Engineer: This site mixes greasy helical surface with acidic and basic side chains, so a binder has to cover the one while accommodating the other. The target is an HTH LysR-type domain-containing protein from Clostridia, possibly just one domain of it, and the binder is a nanobody, numbered sequentially.

Target: MQIKFKLWIENDDGELIIGEGLLKLLLAIKETGSISKASKKLDMSYRTAWGKLKKVEDRLDCNLIEKKSGGESGGGTTLTHNGEKLLENYINLYDKTDNFVQKQFLDLLETTDLCE

Starting nanobody: EVQLVESGGGLVQPGGSLRLSCAASGFAIEFRTMAWFRQAPGKEREFVAESDPFGDTKYGASVVGRFTMSRDDSKNTVYLQMNSLRAEDTAVYYCAAGLSGYSEESYKYWGQGTLVTVSS

The two are predicted to dock like this:
């Protein structure tokens, strides 16, 4: 038996900053270098992916993505320094949270029977 | 503490099969690219296989068609099924983890390795 959880971060107004969905989108952009390819990889429309990124950038008042060299005709996209930091920090927080939750759950099982 | 622990290595005859496992602790593999590398004695470390968080896999040219990598996020474990083994597959096999990557410079965490020997 193991415990599962979801982790997301909101601003003070209760608006989403980052959860699993944006995390996977940033990872896919980092891997593919393209919002279009990233959206296909995640089975969402380009418009949905762009909209998610834009909303979070507005809420944070900073850019998470930027155009790669190659200008208008190049079409490449990469994470900004802030995008990289957000990605790494969320994953590190997730890992620490998961370790803590698993330990607490094991301690609970040792002191409490959950089934007859 | 972060660990990757490989297992399943051993001695096998040419043409045989072997399944390697790599159990991760201290982090969730769910959001990471996981990979296998190998190093034969006196040789450079060689890319074998990679599995990304999106279900895509890539293989080194020397093993494509013979090896299959899989992952089980619920067990925090990755596997390498090695079929049609050859003498040149003899190596120490390493498990690695990173956010993205195809080169070994992109991987942050590494296991200690498990030895696979293919010999008559």
């Amino acid at each position: 038996m193991q415990i599962k959880f979801k982790l997301w971060i909101e601003n003070d107004d209760g608006e989403l900053i980052i959860g699993e969905g944006l995390l996977k989108l940033l990872l896919a952009i980092k891997e593919t270098g393209s919002i279009s390819k990233a959206s296909k990889k995640l089975d969402m429309s380009y418009r949905t992916a762009w909209g998610k990124l834009k909303k979070v950038e507005d809420r944070l008042d900073c850019n998470l993505i930027e155009k790669k060299s190659g200008g208008e005709s190049g079409g490449g996209t990469t994470l900004t320094h802030n995008g990289e930091k957000l990605l790494e920090n969320y994953i590190n927080l997730y890992d620490k949270t998961d370790n803590f939750v698993q330990k607490q759950f094991l301690d609970l099982l040792e002191t409490t029977d959950l089934c007859e | 503490e972060v660990q990757l622990v490989e297992s399943g290595g051993g001695l096998v005859q040419p043409g045989g099969s072997l399944r390697l496992s790599c159990a991760a602790s201290g982090f969730a593999i769910e959001f990471r690219t996981m990979a296998w590398f190998r190093q034969a004695p006196g040789k450079e470390r060689e890319f074998v296989a990679e599995s990304d968080p999106f279900g895509d896999t890539k293989y080194g040219a020397s093993v494509v068609g013979r090896f299959t990598m899989s992952r089980d996020d619920s067990k925090n474990t990755v596997y390498l099924q090695m079929n049609s083994l050859r003498a040149e597959d003899t190596a120490v096999y390493y498990c690695a983890a990173g956010l993205s990557g195809y080169s070994e410079e992109s991987y942050k965490y590494w296991g200690q390795g498990t030895l696979v020997t293919v010999s008559s």

Analyst: Every structure and outcome here is computed, with no binding measurement behind it. Each mutant is built on and compared with the reference, the best design so far.

Engineer: What does F to S at position 31, in CDR1, do?

Analyst: Computed binding goes down sharply. The binder's F31 lies against the target's E20, L23, I91 and Y94, and with serine the model finds no reliable placement. Serine is probably too small and polar to cover that patch.

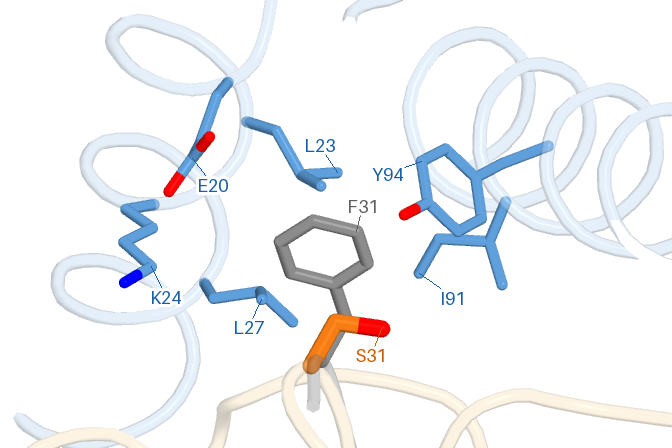
F to S at position 31, overlaid on the earlier pose near L23, I91 and Y94, with the old side chain gray, the new one orange and target residues blue. Throughout, dashed lines are the polar contacts of just the one model drawn; the text counts only contacts that most of the models share.

Engineer: And A to R at position 28, in the same loop?

Analyst: Predicted binding is essentially unchanged. Like alanine, arginine touches the target's Y94 and makes a backbone hydrogen bond to D95. It adds a salt bridge with D98 but approaches the target's positive K4, so gain and cost may cancel.

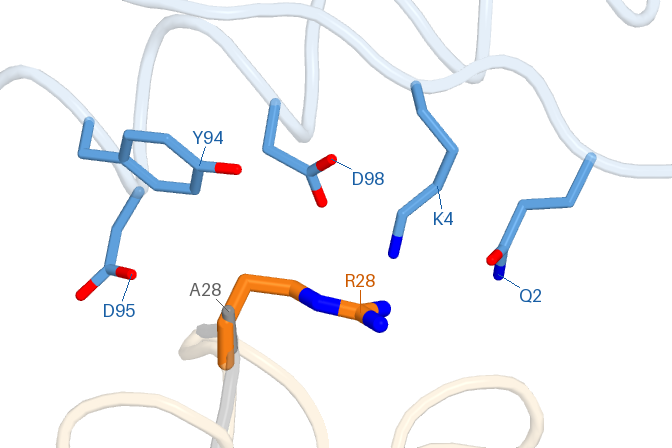
A to R at position 28, with target K4, Y94, D95 and D98.

Engineer: What about G to V at position 26?

Analyst: The mutant scores level with the reference. Glycine grazes the target's D95 and N99, and valine only brushes N99, so this CDR1 position seems peripheral.

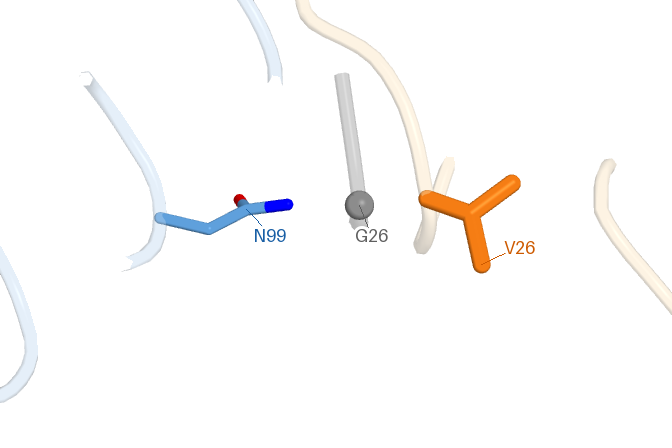
G to V at position 26, beside target N99.

Engineer: Suppose we take F to L at position 31.

Analyst: That is predicted to weaken binding. Leucine keeps the target's L23 and Y94 but loses E20 and I91, and the binder's L99 leaves target L27. A new salt bridge from binder E30 to target K4 does not make up the difference. The patch seems to need a ring's breadth as well as its greasiness.

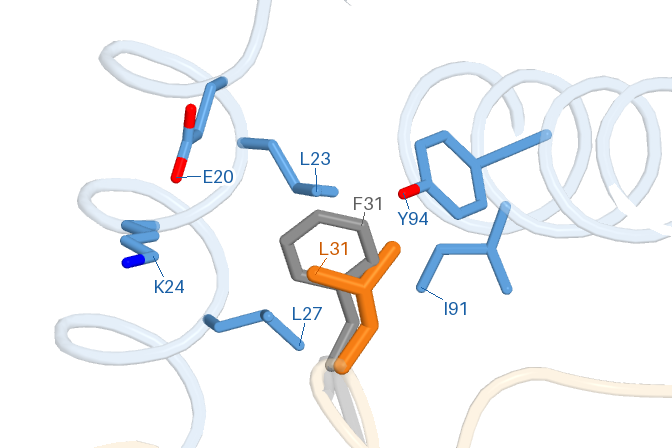
F to L at position 31, with target E20, L23, I91 and Y94.

Engineer: How does A to W at position 28 fare?

Analyst: It is far less likely to bind, by the model, and no dependable complex emerges. Alanine sits close against the target's Y94 and D95. A rigid indole may not fit where flexible arginine can bend away.

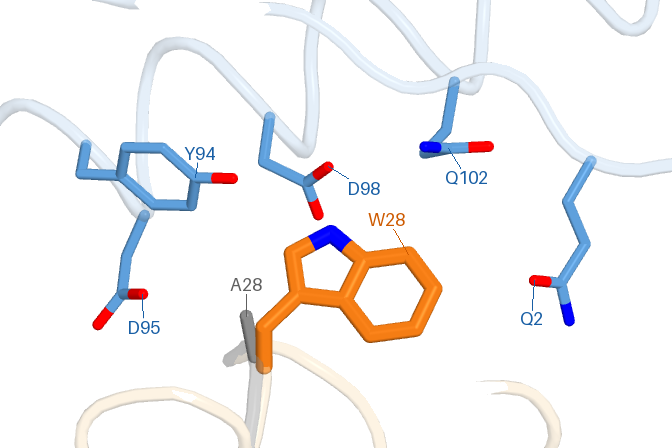
A to W at position 28, with target Y94, D95 and D98.

Engineer: In CDR3, what about L to I at position 99?

Analyst: Computed binding holds steady. Both isomers touch the target's L87, while isoleucine trades target L27 for K30, apparently an even exchange.

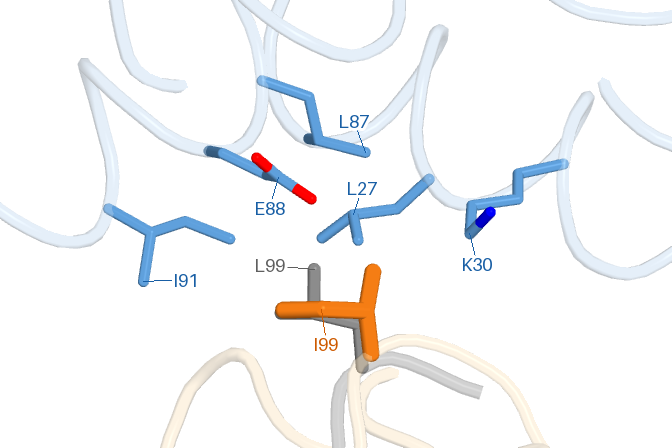
L to I at position 99, with target L27, K30 and L87.

Engineer: Now a combination: A to L at position 28, F to T at 31, R to V at 32 and D to Y at 52.

Analyst: It scores far below the reference, with no trustworthy pose. The swaps remove the ring at 31 and the salt bridges from binder R32 to target D95 and binder D52 to target K41. Any of these losses could matter, as could the leucine.

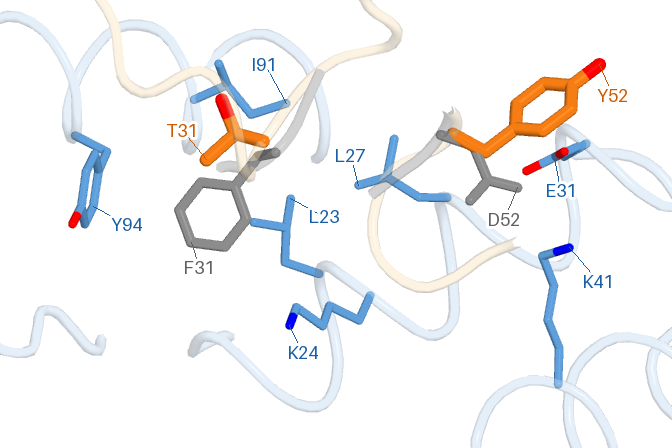
F to T at position 31 and D to Y at 52, overlaid on the earlier pose near target L23, E31, K41 and Y94.

Engineer: What happens with A to V at position 28?

Analyst: Predicted binding is improved, and this becomes the reference. Valine keeps alanine's contact with the target's Y94 and the backbone bond to D95, and also reaches D98. It plausibly fills spare room without tryptophan's bulk or arginine's charge.

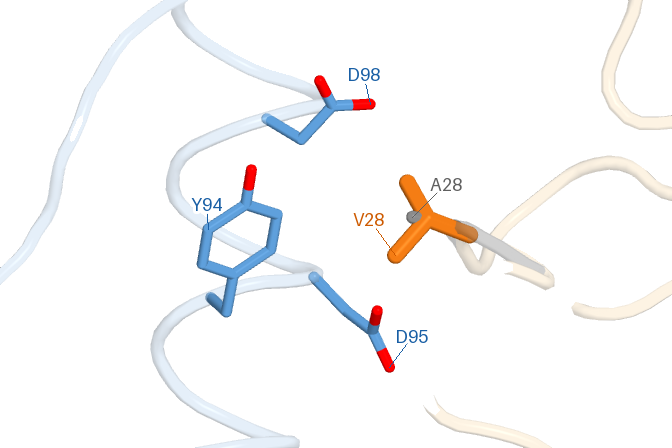
A to V at position 28, with target Y94, D95 and D98.

Engineer: And E to K at position 30 of the binder?

Analyst: Computed binding goes up. The glutamate sits near the target's E20, acid against acid, whereas lysine forms a salt bridge with it. Binder D52 also settles against target E31, but turning repulsion into attraction is the likelier cause. The lysine joins V28 in the reference.

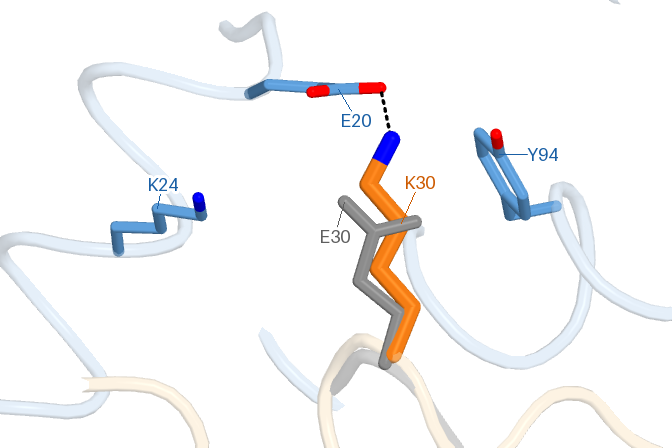
E to K at position 30, with target E20, K24 and Y94.

Engineer: What about F to Y at position 31?

Analyst: This mutant scores below the reference. Tyrosine hydrogen-bonds to the target's E20 and keeps L23 and Y94, but loses I91. In this setting, satisfying the hydroxyl may pull the ring off part of its patch.

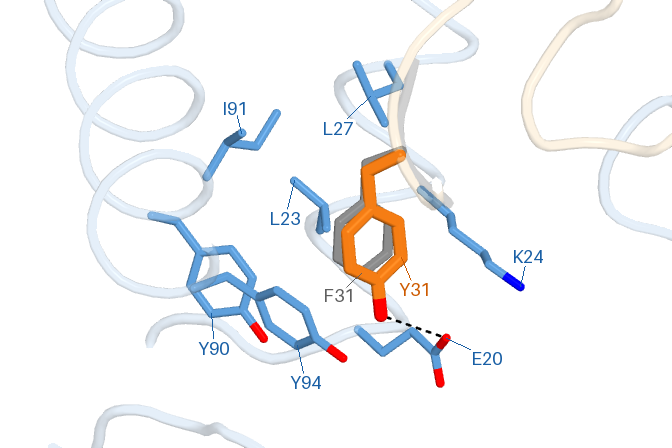
F to Y at position 31, with target E20, L23, I91 and Y94.

Engineer: Consider F to L at position 27, R to G at 32, L to Y at 99 and S to A at 100.

Analyst: Predicted binding is greatly reduced, and the placement becomes uncertain. In the reference, binder F27 and S100 merely skim the target, while R32 pairs with target D95 and L99 rests against target L27 and I91. The swaps at 32 and 99 are therefore the stronger suspects, though neither is isolated.

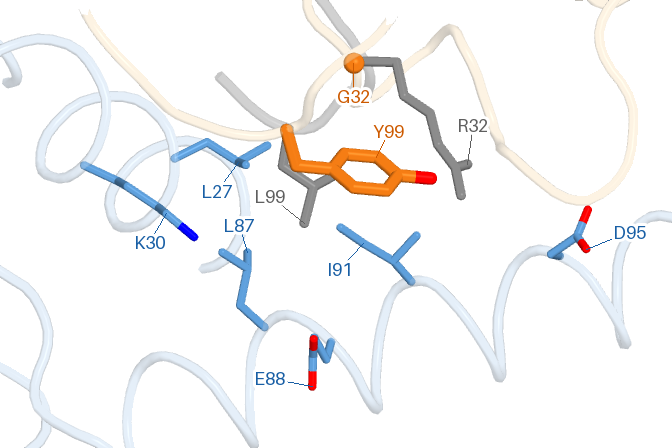
L to Y at position 99 and R to G at 32, with target L27, L87, I91 and D95.

Engineer: How about G to K at position 26, F to I at 27, F to Y at 31 and Y to K at 102?

Analyst: Together they are predicted to strengthen binding, and all are carried forward. The binder's K26 stays marginal, but I27 rests against target D95, which phenylalanine only grazed. Y31 bonds to target E20, this time keeping I91. Where Y102 had no steady contact, K102 hydrogen-bonds to the backbone of target K30 and lies along E31. That glutamate also gains a backbone bond from binder G101 and no longer sits against the acidic D52. No single swap can take the credit.

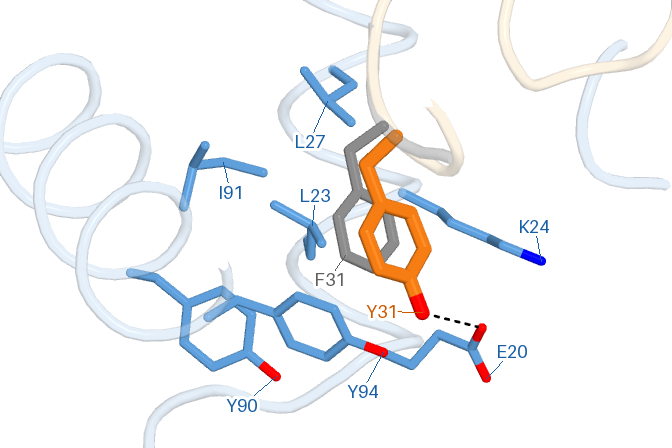
F to Y at position 31, with target E20, L23, I91 and Y94.

Engineer: What if we revert just Y to F at position 31?

Analyst: The model sees no real difference, so the reference keeps tyrosine. Phenylalanine gives up the hydrogen bond to target E20 and trades I91 for K24. This suggests the previous gain comes from among the other three swaps, and that the hydroxyl's cost depends on its surroundings.

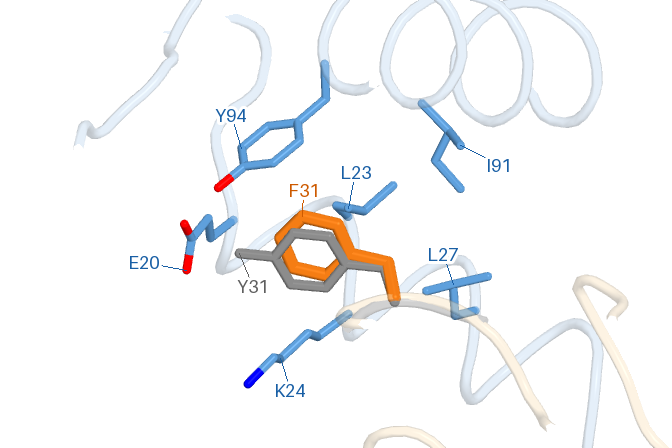
Y to F at position 31, with target E20, K24, I91 and Y94.

Engineer: Take V to A at position 28, R to Y at 32, S to T at 100 and K to G at 102.

Analyst: Computed binding goes down. Alanine loses the target's D98, and Y32 replaces the salt bridge to D95 with a hydrogen bond while touching I91. T100 adds contact with target E31, but G102 gives up the lysine's hold on target K30 and E31, and binder L99 leaves target L27. The losses seem to outweigh the additions, though their shares are unknown.

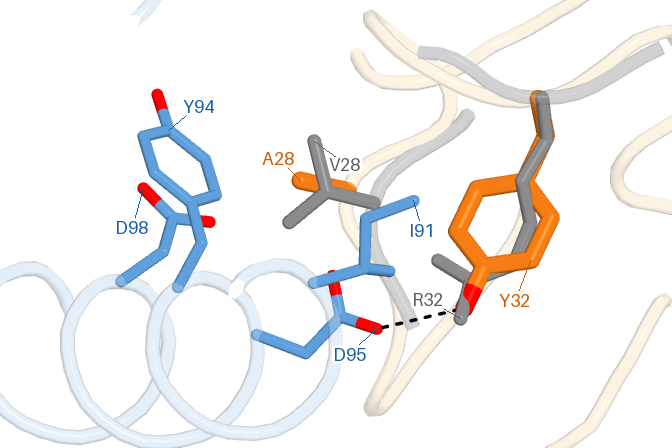
V to A at position 28 and R to Y at 32, with target I91, Y94, D95 and D98.

Engineer: And I to F at position 27, Y to K at 31, E to D at 50 and F to I at 54?

Analyst: The mutant is much less likely to bind, by the model, which cannot settle on a pose. Position 31 trades its ring for a charge, and CDR2 loses F54, which covers the target's K24, L27, A28, K41 and L42. Losing both rings is a plausible cause, but the other swaps may contribute.

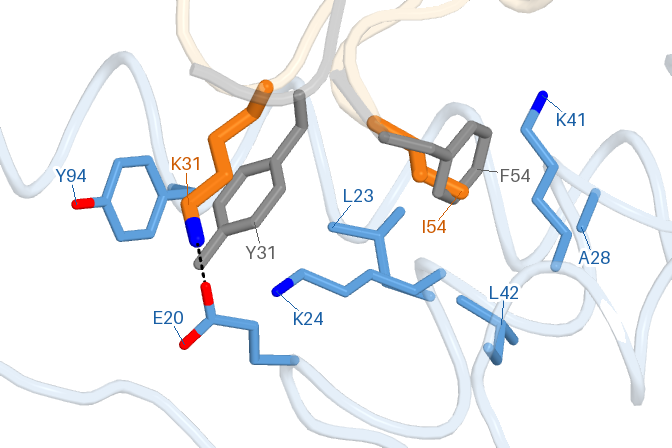
Y to K at position 31 and F to I at 54, with target L23, K24, A28, L42 and Y94.

Engineer: What about K to R at position 26, V to Y at 28, D to Q at 56 and L to M at 99?

Analyst: It scores far below the reference and yields no credible complex. Tyrosine at 28 recalls the bulky tryptophan, Q56 cannot keep aspartate's salt bridge to target K41, and methionine replaces a leucine nestled among target L27, K30, L87 and I91. These effects cannot be separated.

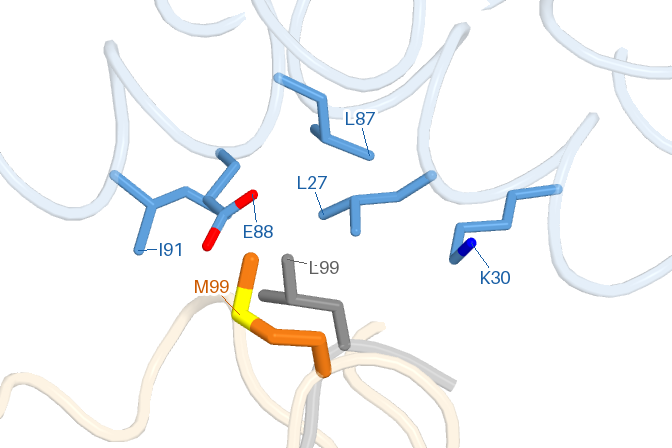
L to M at position 99, with target L27, K30, L87 and I91.

Engineer: Which design comes out best overall?

Analyst: The one with binder K26, I27, V28, K30, Y31 and K102. Its predicted binding is far better than the starting design's, and its modelled interface is confident.

Final nanobody: EVQLVESGGGLVQPGGSLRLSCAASKIVIKYRTMAWFRQAPGKEREFVAESDPFGDTKYGASVVGRFTMSRDDSKNTVYLQMNSLRAEDTAVYYCAAGLSGKSEESYKYWGQGTLVTVSS

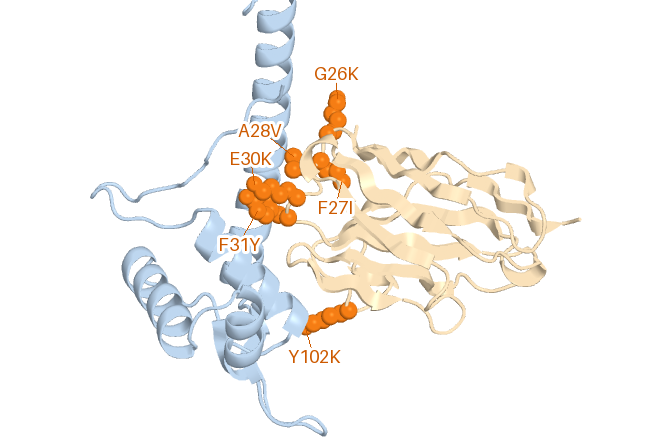
The whole final complex, with the target pale blue, the binder pale orange and side chains that differ from the start as orange spheres.

Engineer: So what does this target want from a binder?

Analyst: The predictions favor an aromatic ring at binder position 31 over the target's L23 and Y94, with phenylalanine the more consistent choice. They favor compact valine at 28, lysine at 30 facing target E20, and leucine or isoleucine at 99 near target L87.

The best design also keeps F54 against target L27 and L42, R32 paired with target D95, and D52 and D56 paired with target K41. It adds I27 against D95 and K102 beside target E31. These positions change only in combinations, so their individual worth is less certain.

The predictions argue against small or aliphatic residues at 31, a bulky ring at 28 and an acid at 30. They also caution against giving up rings or salt bridges in groups.